The target is a zinc finger CHC2-type domain-containing protein from Methylomonas.

Target sequence: MPKFPHAVNATDIKSQISPIIFYQSALHNVKFDRNGWNEAGLCPFHNDRKAGSFFVNLRSGAFNCFSCGAKGSDIIAFTQQRYNLSFVEALKKLQADWGLL

Starting nanobody, numbered sequentially along the chain: EVQLVESGGGLVQPGGSLRLSCAASGVTSSDYVMGWFRQAPGKGREFVATHRRIGTSVRTNYADSVKGRFTISRDNAGNSVYLQMNSLRAEDTAVYYCLFFDLEIDDVNEESLYWGQGTQVTVSS

Computed backbone of the complex, before any changes:
Amino acid sequence: MPKFPHAVNATDIKSQISPIIFYQSALHNVKFDRNGWNEAGLCPFHNDRKAGSFFVNLRSGAFNCFSCGAKGSDIIAFTQQRYNLSFVEALKKLQADWGLL
Amino acid sequence: EVQLVESGGGLVQPGGSLRLSCAASGVTSSDYVMGWFRQAPGKGREFVATHRRIGTSVRTNYADSVKGRFTISRDNAGNSVYLQMNSLRAEDTAVYYCLFFDLEIDDVNEESLYWGQGTQVTVSS
């Protein structure tokens, strides 16, 4: 099925992609037990060998790693930093990966 | 607003011990992480240890370079965190910074993440 990309804004992306499902997909072998901030296993932004320094927020999509300093306010920022993408490229990647076209 | 005051740094010989303290004031959150980072001359800031109370349980984490030598603890009634540093090495020389992260704020900003001013630890013969 062909996909027709449209202009998409951050609000639309964030309203359609749950941080819970996003982080379960984006992170290896994580189990979340609360809303808000959760320890999120190994940090994907550095060569992390022990869990405990990387946190994600399941209400906002924010993330923070105490070890390497990676942080952001939402899943778009996560996608930008994870894949070294511009803001617009990250929006397009999220749109494509999550079938929002 | 949260304020952090570190103390306990100093000069110590290799193999010696120091205990760092960090007192947090202005804490209104019931769920937060406290911990320690360090910065050696000419290097970036490095994770050392974190402490979080989860209900009646405690979660602690350590950098591989300090595991078995350093112990993070927290007083039961207060908002102070301690770092017991044993078997110190020259490589442990750094400014040690206290961290406070408020887990009741759903973002990473000036209201949720606080750093102390740092305390110098020097390990030298």
């Amino acid at each position: 099925m062909p996909k027709f990309p449209h202009a998409v804004n951050a609000t639309d992306i964030k309203s359609q992609i749950s941080p819970i499902i996003f982080y379960q997909s984006a992170l290896h072998n994580v189990k979340f037990d609360r809303n808000g901030w959760n320890e999120a296993g190994l940090c994907p932004f550095h060569n992390d060998r022990k869990a405990g320094s990387f946190f994600v927020n399941l209400r906002s999509g924010a993330f923070n790693c105490f070890s390497c300093g990676a942080k952001g306010s939402d899943i778009i920022a996560f996608t930008q930093q994870r894949y070294n993408l511009s803001f617009v490229e990250a929006l397009k990647k999220l749109q494509a990966d999550w079938g929002l076209l | 607003e949260v304020q952090l005051v570190e103390s306990g740094g100093g000069l110590v010989q290799p193999g010696g011990s120091l205990r760092l303290s960090c007192a947090a004031s202005g804490v209104t959150s019931s769920d937060y992480v406290m911990g320690w980072f360090r910065q050696a001359p000419g290097k970036g800031r490095e994770f050392v240890a974190t402490h979080r109370r989860i209900g009646t349980s405690v979660r602690t984490n350590y950098a591989d370079s300090v595991k078995g030598r350093f112990t993070i603890s927290r007083d039961n009634a207060g908002n102070s965190v301690y770092l017991q540093m044993n078997s110190l090495r020259a490589e442990d020389t750094a400014v040690y910074y206290c961290l406070f992260f408020d887990l009741e704020i759903d973002d990473v900003n000036e209201e949720s993440l606080y750093w102390g001013q740092g305390t110098q630890v020097t390990v030298s013969s």

All structures and binding effects here are computed, and only experiment could confirm them.

## Variant 1: D107L

The binder with D107L is predicted to be a weaker hit than the starting design. In CDR3, D107 hydrogen-bonds to and rests against the target's S73, whereas leucine only grazes that serine and the target's W37. Leucine's side chain cannot accept a hydrogen bond, which probably explains the loss. The starting sequence remains the working design.

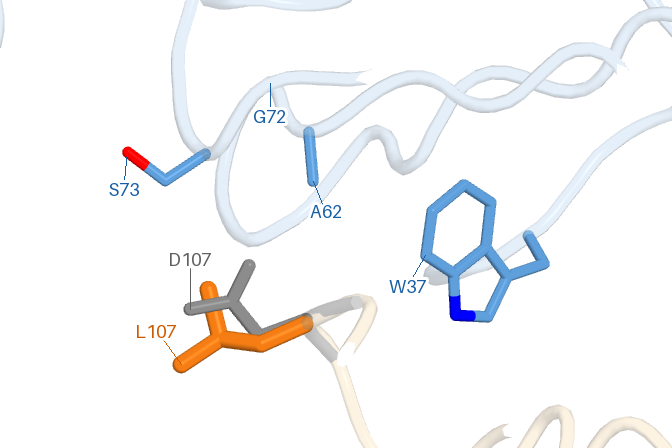
D107L near target W37, A62, G72 and S73, with the old side chain in gray, the new one in orange and target residues in blue. Only one of the repeated predictions is pictured each time, with dashes for its possible hydrogen bonds; the text goes by what most predictions agree on, which may be fewer bonds.

## Variant 2: F101V/E110P/L113E

Should F101V/E110P/L113E be made in CDR3, recognition of the target is expected to improve. L113 only brushes the target's F66 and K71, but glutamate forms a salt bridge with that lysine. Valine at 101 keeps contact with target F66 while giving up W37 and N64, and position 110 has no lasting contact either way. Elsewhere, the binder's R59 gains a salt bridge to target D33.

The new charge pairs are plausible contributors, though no single edit can take the credit. All three carry forward.

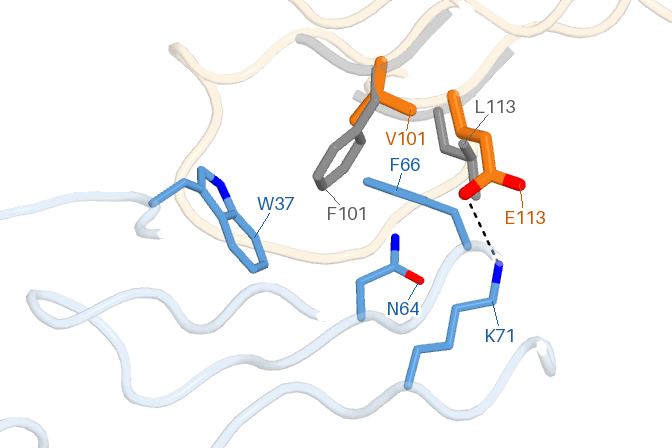
F101V and L113E beside target W37, N64, F66 and K71.

## Variant 3: V33T

The V33T variant is predicted to bind far worse than the working design and is dropped. V33, in CDR1, lies against the target's F55, and with threonine no reliable pose emerges. In this sequence the interface may depend on that small nonpolar contact, but there are no new contacts to check the idea against.

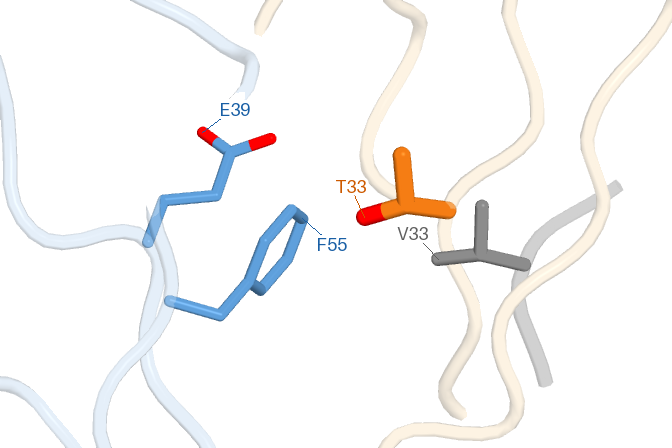
V33T with target E39 and F55.

## Variant 4: I54Y/D106N

Carrying I54Y/D106N, the binder is expected to attach much less firmly. I54, in CDR2, leans on target R34. D106, in CDR3, hydrogen-bonds to target N57, forms a salt bridge with target R59 and makes a backbone hydrogen bond to target S60. The variant has no convincing pose, so either the lost charge or the bulkier tyrosine could be responsible. Neither edit is kept.

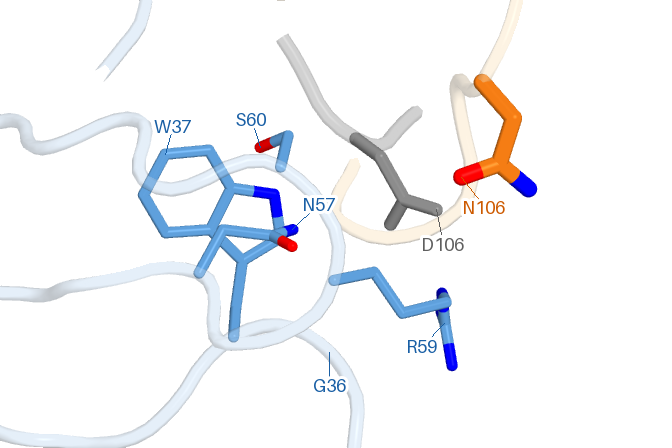
D106N, laid onto the earlier design's pose, near target W37, N57, R59 and S60.

## Variant 5: D31K

The calculations indicate that D31K strongly disfavors complex formation. D31, in CDR1, only just reaches the target's R34, yet the lysine variant cannot be placed with confidence. Repulsion between lysine and arginine is a reasonable guess, although so light a contact hardly explains the size of the effect. D31 stays.

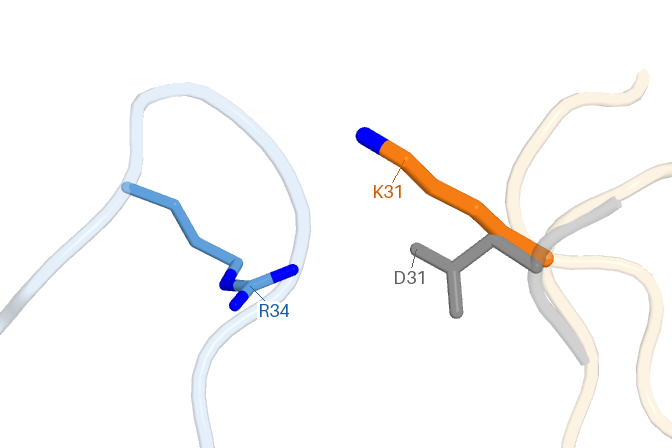
D31K, laid onto the earlier design's pose, beside target R34.

## Variant 6: V101F/N109T

With V101F/N109T, the binder is a much stronger predicted hit and becomes the working design. The restored phenylalanine reaches both W37 and F66 of the target, where valine reached only F66. Position 109 makes no persistent contact before or after, while the binder's R52 now lies against target R34. A ring bridging two aromatic residues is the more obvious explanation, but an effect of T109 on the CDR3 loop cannot be excluded.

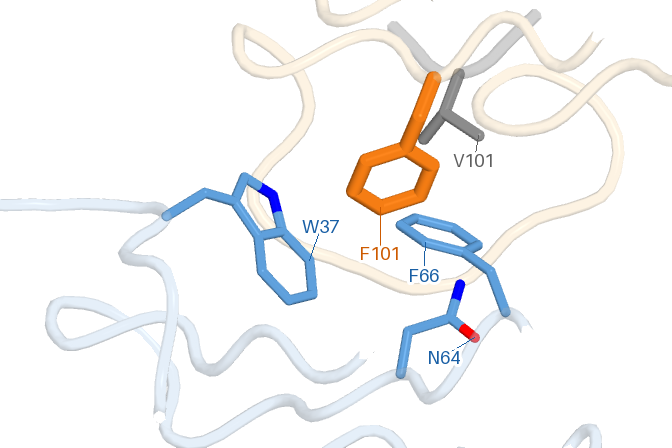
V101F with target W37, N64 and F66.

## Variant 7: D107S

If D107S is made, predicted recognition deteriorates, so the aspartate stays. Serine loses the hydrogen bond to target S73 and merely skims target W37. Since leucine also fell short here, polarity alone seems insufficient, and the bond probably needs the reach and accepting oxygens of aspartate.

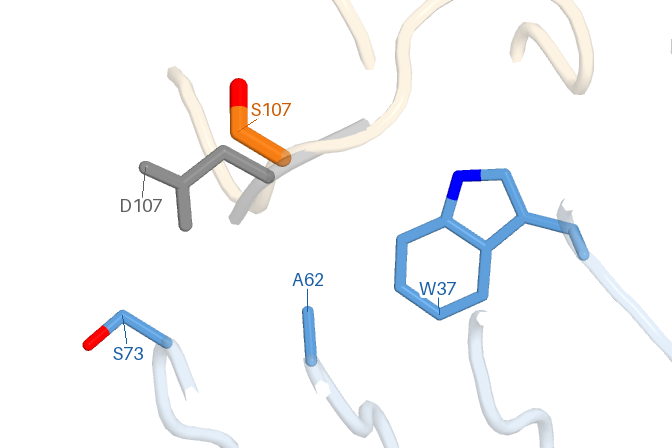
D107S near target W37, A62 and S73.

## Variant 8: D31F/L103A/V108T

The D31F/L103A/V108T variant binds worse in the model and is set aside. In the working design, D31 now forms a salt bridge with target R34, which phenylalanine gives up without finding another partner. In CDR3, A103 still touches target W37, with less surface than leucine offers. T108 keeps valine's contacts with target W37, N64 and K71 but loses G72. Any of these could contribute, and a new salt bridge from binder E46 to target K50 apparently does not compensate.

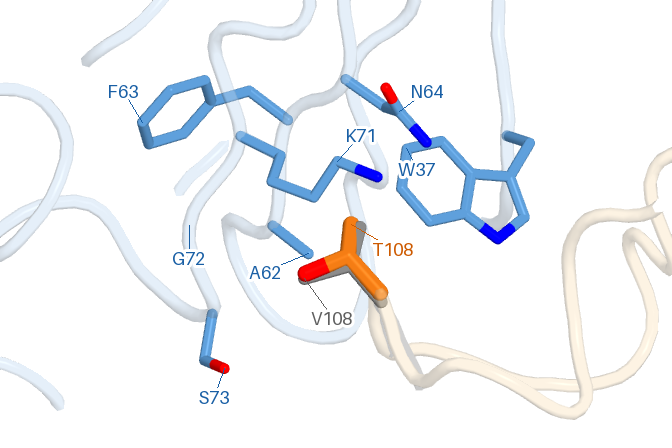
V108T among target W37, N64, K71, G72 and neighboring residues.

## Variant 9: L99S/F101Y/D107R

With L99S/F101Y/D107R in CDR3, the binder is expected to hold on far less firmly. L99 sits against target F66, F101 spans target W37 and F66, and D107 bonds to target S73. The edits make two hydrophobic positions more polar and reverse a charge, and no dependable pose results. Their effects cannot be separated, and all are discarded.

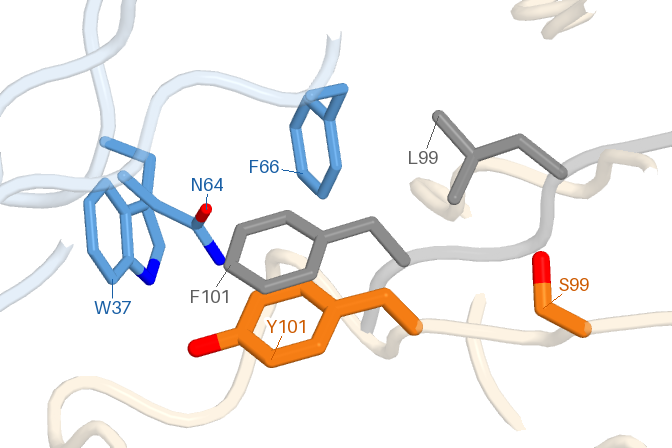
F101Y and L99S with target W37, N64 and F66.

## Variant 10: L99I

By calculation, L99I strongly disfavors the complex and is not retained. Both isomers rest on the target's F66, so the contacts do not explain the drop. Isoleucine branches closer to the backbone, which may spoil the fit against the ring or within the nanobody itself.

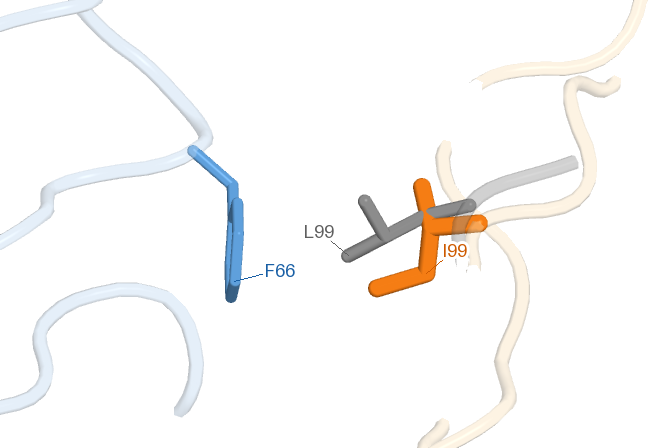
L99I beside target F66.

## Variant 11: L99R/D107S

The binder with L99R/D107S is modelled as a much weaker hit. Arginine keeps contact with target F66 and adds a hydrogen bond to its backbone, while S107 again loses target S73. The framework contacts shift too: binder F37 leaves target S53, and binder F47 moves from target G52 to S67. D107S alone cost less, which suggests that arginine adds a penalty of its own. The working design is unchanged.

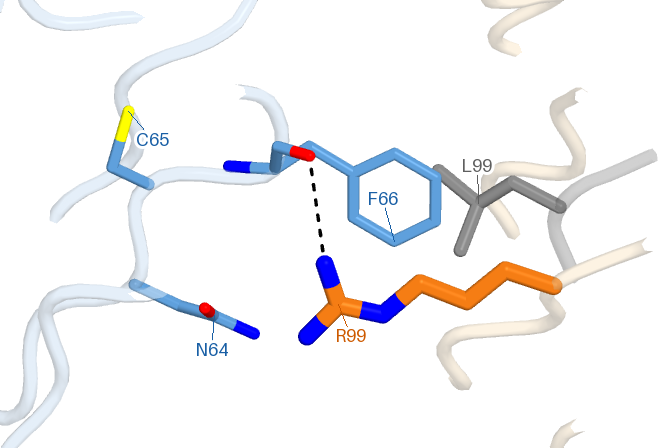
L99R near target N64, C65 and F66.

## Variant 12: L99K

Should L99K be made, recognition is predicted to decline. Like arginine, lysine lies against target F66 and hydrogen-bonds to its backbone, and the binder's F37 and F47 shift in the same way. The extra bond probably cannot pay for placing a charge at a nonpolar contact and disturbing its neighbors. L99 stays.

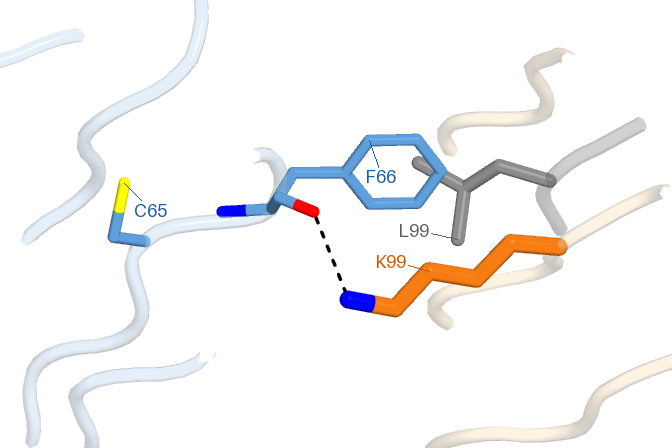
L99K with target C65 and F66.

## Variant 13: V33T

This time the V33T variant is predicted to bind better, and it becomes the working design. Valine no longer has a stable target contact, and threonine lightly touches target F55. Meanwhile, binder F101 extends its contacts to F55, and binder R52 trades packing on target R34 for a salt bridge with target D33.

The benefit thus looks indirect. The same edit was very costly before V101F/N109T, when V33 lay against F55, so its effect depends on the surrounding sequence.

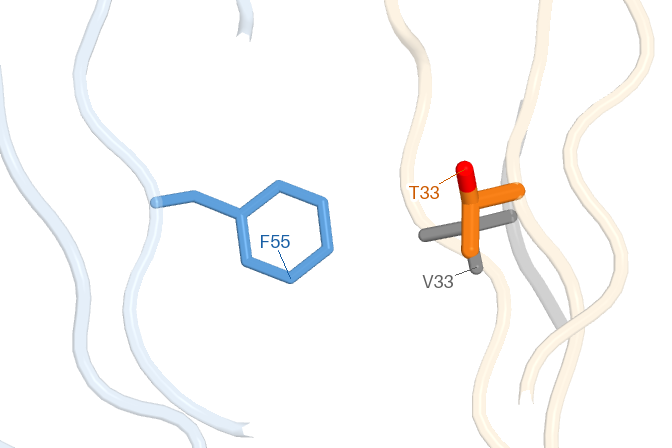
V33T beside target F55.

## Variant 14: E113M

Carrying E113M, the binder is predicted to attach less firmly. Glutamate here hydrogen-bonds to target N64, lies against F66 and forms a salt bridge with K71. Methionine touches N64 and F66 but makes neither polar interaction, suggesting that filling the space is not enough. E113 is retained.

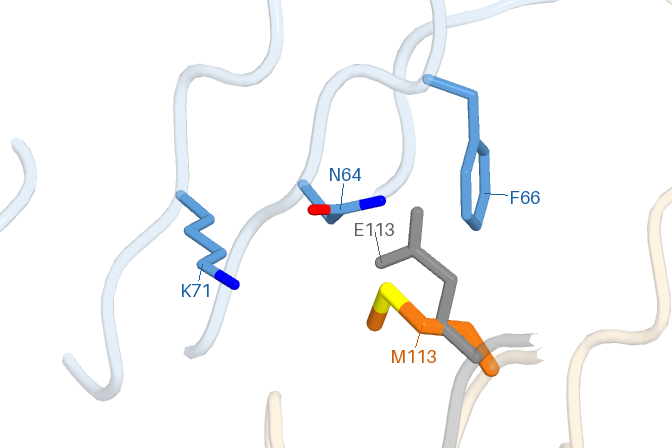
E113M with target N64, F66 and K71.

## Variant 15: R52H/I54V

The calculations have R52H/I54V, in CDR2, strongly disfavoring complex formation. R52 pairs with target D33, despite the like charge of target R34 nearby. The shorter, mostly neutral histidine loses that bridge and settles on target F55, while V54 preserves isoleucine's contact with R34. Among other shifts, binder R45 loses its backbone hydrogen bond to target S67. The missing salt bridge is the likelier cause, though it is not tested alone. Both edits are dropped.

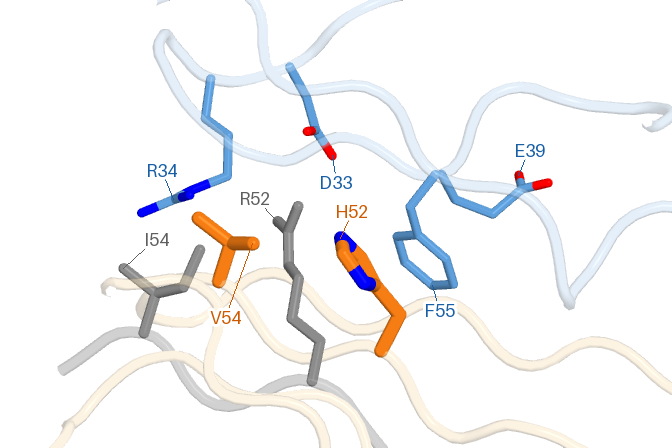
R52H and I54V near target D33, R34, E39 and F55.

## Variant 16: T50R/D106S

With T50R/D106S, the binder is a far weaker predicted hit and is not taken forward. T50, in CDR2, scarcely reaches target E39, whereas arginine forms a salt bridge with it, touches target F55 and hydrogen-bonds to the backbone of target G52. S106 keeps only the backbone bond to target S60, losing N57 and R59. Either losing the acid outweighs these gains, or the large arginine is less comfortable than its contacts suggest.

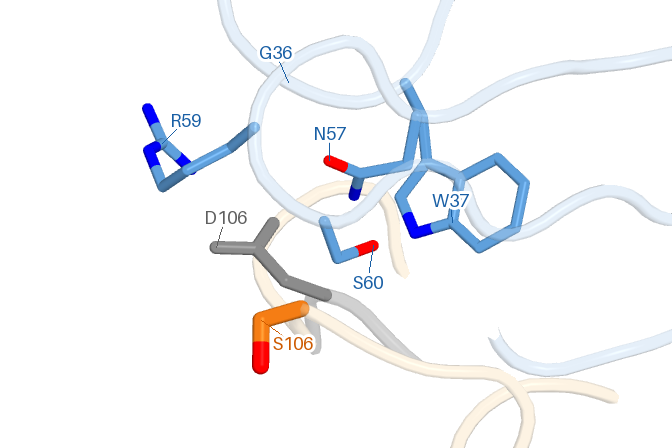
D106S with target W37, N57, R59 and S60.

## Variant 17: L99F/F101Y

If L99F/F101Y is made, recognition is expected to deteriorate sharply, so both edits are discarded. L99 and F101 share target F66, and F101 also meets target W37 and F55. The variant yields no trustworthy pose. A larger ring at 99 or an added hydroxyl at 101 may crowd this aromatic patch, but tyrosine is never tested on its own.

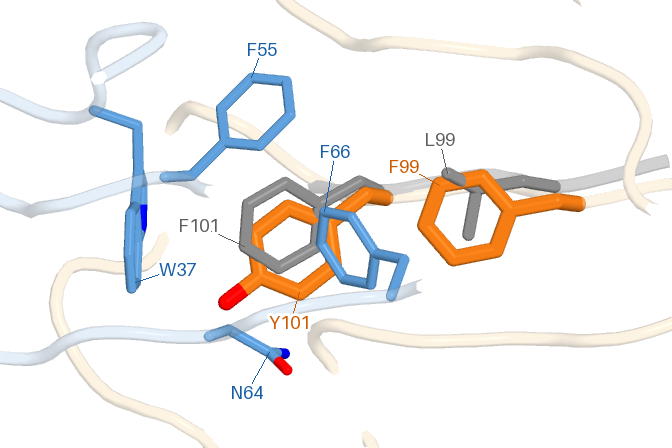
F101Y and L99F among target W37, F55, N64 and F66.

## Variant 18: I54L/D106E

The I54L/D106E variant is predicted to bind about as well as the working design, which stays in place. Leucine rests on target R34 as isoleucine does. Glutamate loses target N57 but keeps the salt bridge to target R59 and the backbone bond to S60. Set beside the asparagine and serine variants, this suggests that negative charge matters most at 106, although each came with a second edit.

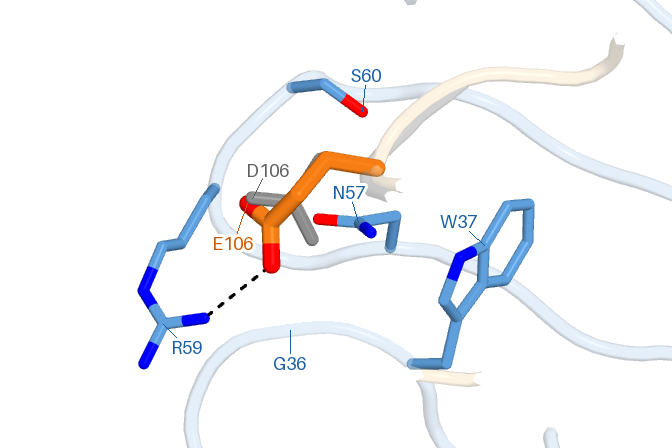
D106E with target W37, N57, R59 and S60.

## Variant 19: E113L

Carrying E113L, the binder is expected to attach much less firmly, and the edit is not kept. Leucine still touches target F66 but loses the hydrogen bond to N64 and the salt bridge to K71. Binder F101 also slips off target F55, and binder V108 off target G72. Together with the methionine result, this supports the inference that E113 anchors this part of CDR3.

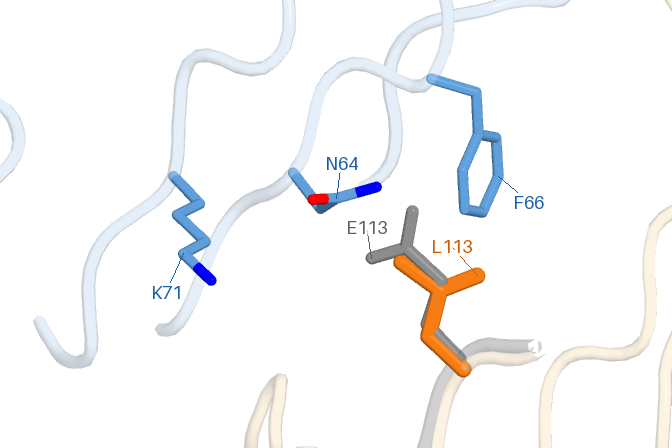
E113L near target N64, F66 and K71.

## What the target wants

The best design is variant 13, which differs from the start by V33T/N109T/E110P/L113E. It has a confidently modelled interface and much better predicted binding.

Final sequence: EVQLVESGGGLVQPGGSLRLSCAASGVTSSDYTMGWFRQAPGKGREFVATHRRIGTSVRTNYADSVKGRFTISRDNAGNSVYLQMNSLRAEDTAVYYCLFFDLEIDDVTPESEYWGQGTQVTVSS

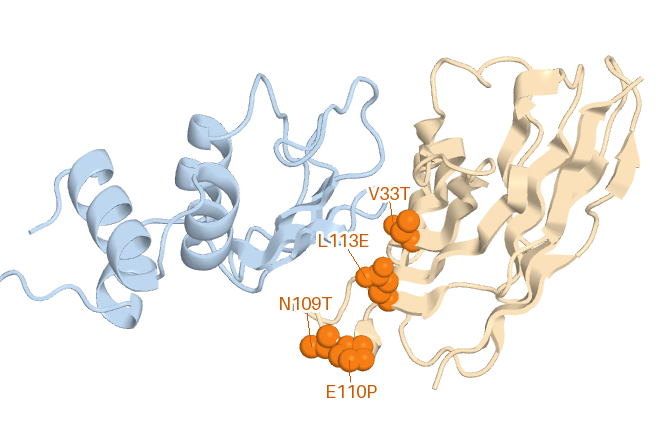
The final complex, with the target in pale blue, the binder in pale orange and side chains that differ from the start as orange spheres.

The predictions favor a closely fitted hydrophobic center on the target's W37, F55 and F66. In the binder, that means phenylalanine at 101 to span all three and leucine at 99 against F66. Binder L103 and V108 also cover target W37, and the framework's F37 and W115 add to the contact with target F66.

Around that center, the predictions favor matched polar partners. Binder E113 meets target K71 and N64, an aspartate or glutamate at 106 meets target R59, and binder D107 bonds to target S73. The binder's R52 and R59 pair with target D33. Threonine at 33 helps once F101 and T109 are present, while the separate contributions of T109 and P110 remain unresolved.

The changes to avoid, on these calculations, are replacing L99 even with its isomer, swapping the acids at 107 or 113 for neutral residues, and putting lysine at 31. Variants that remove the charge at 52 or 106, or put tyrosine at 101, also fare poorly, though always alongside other edits.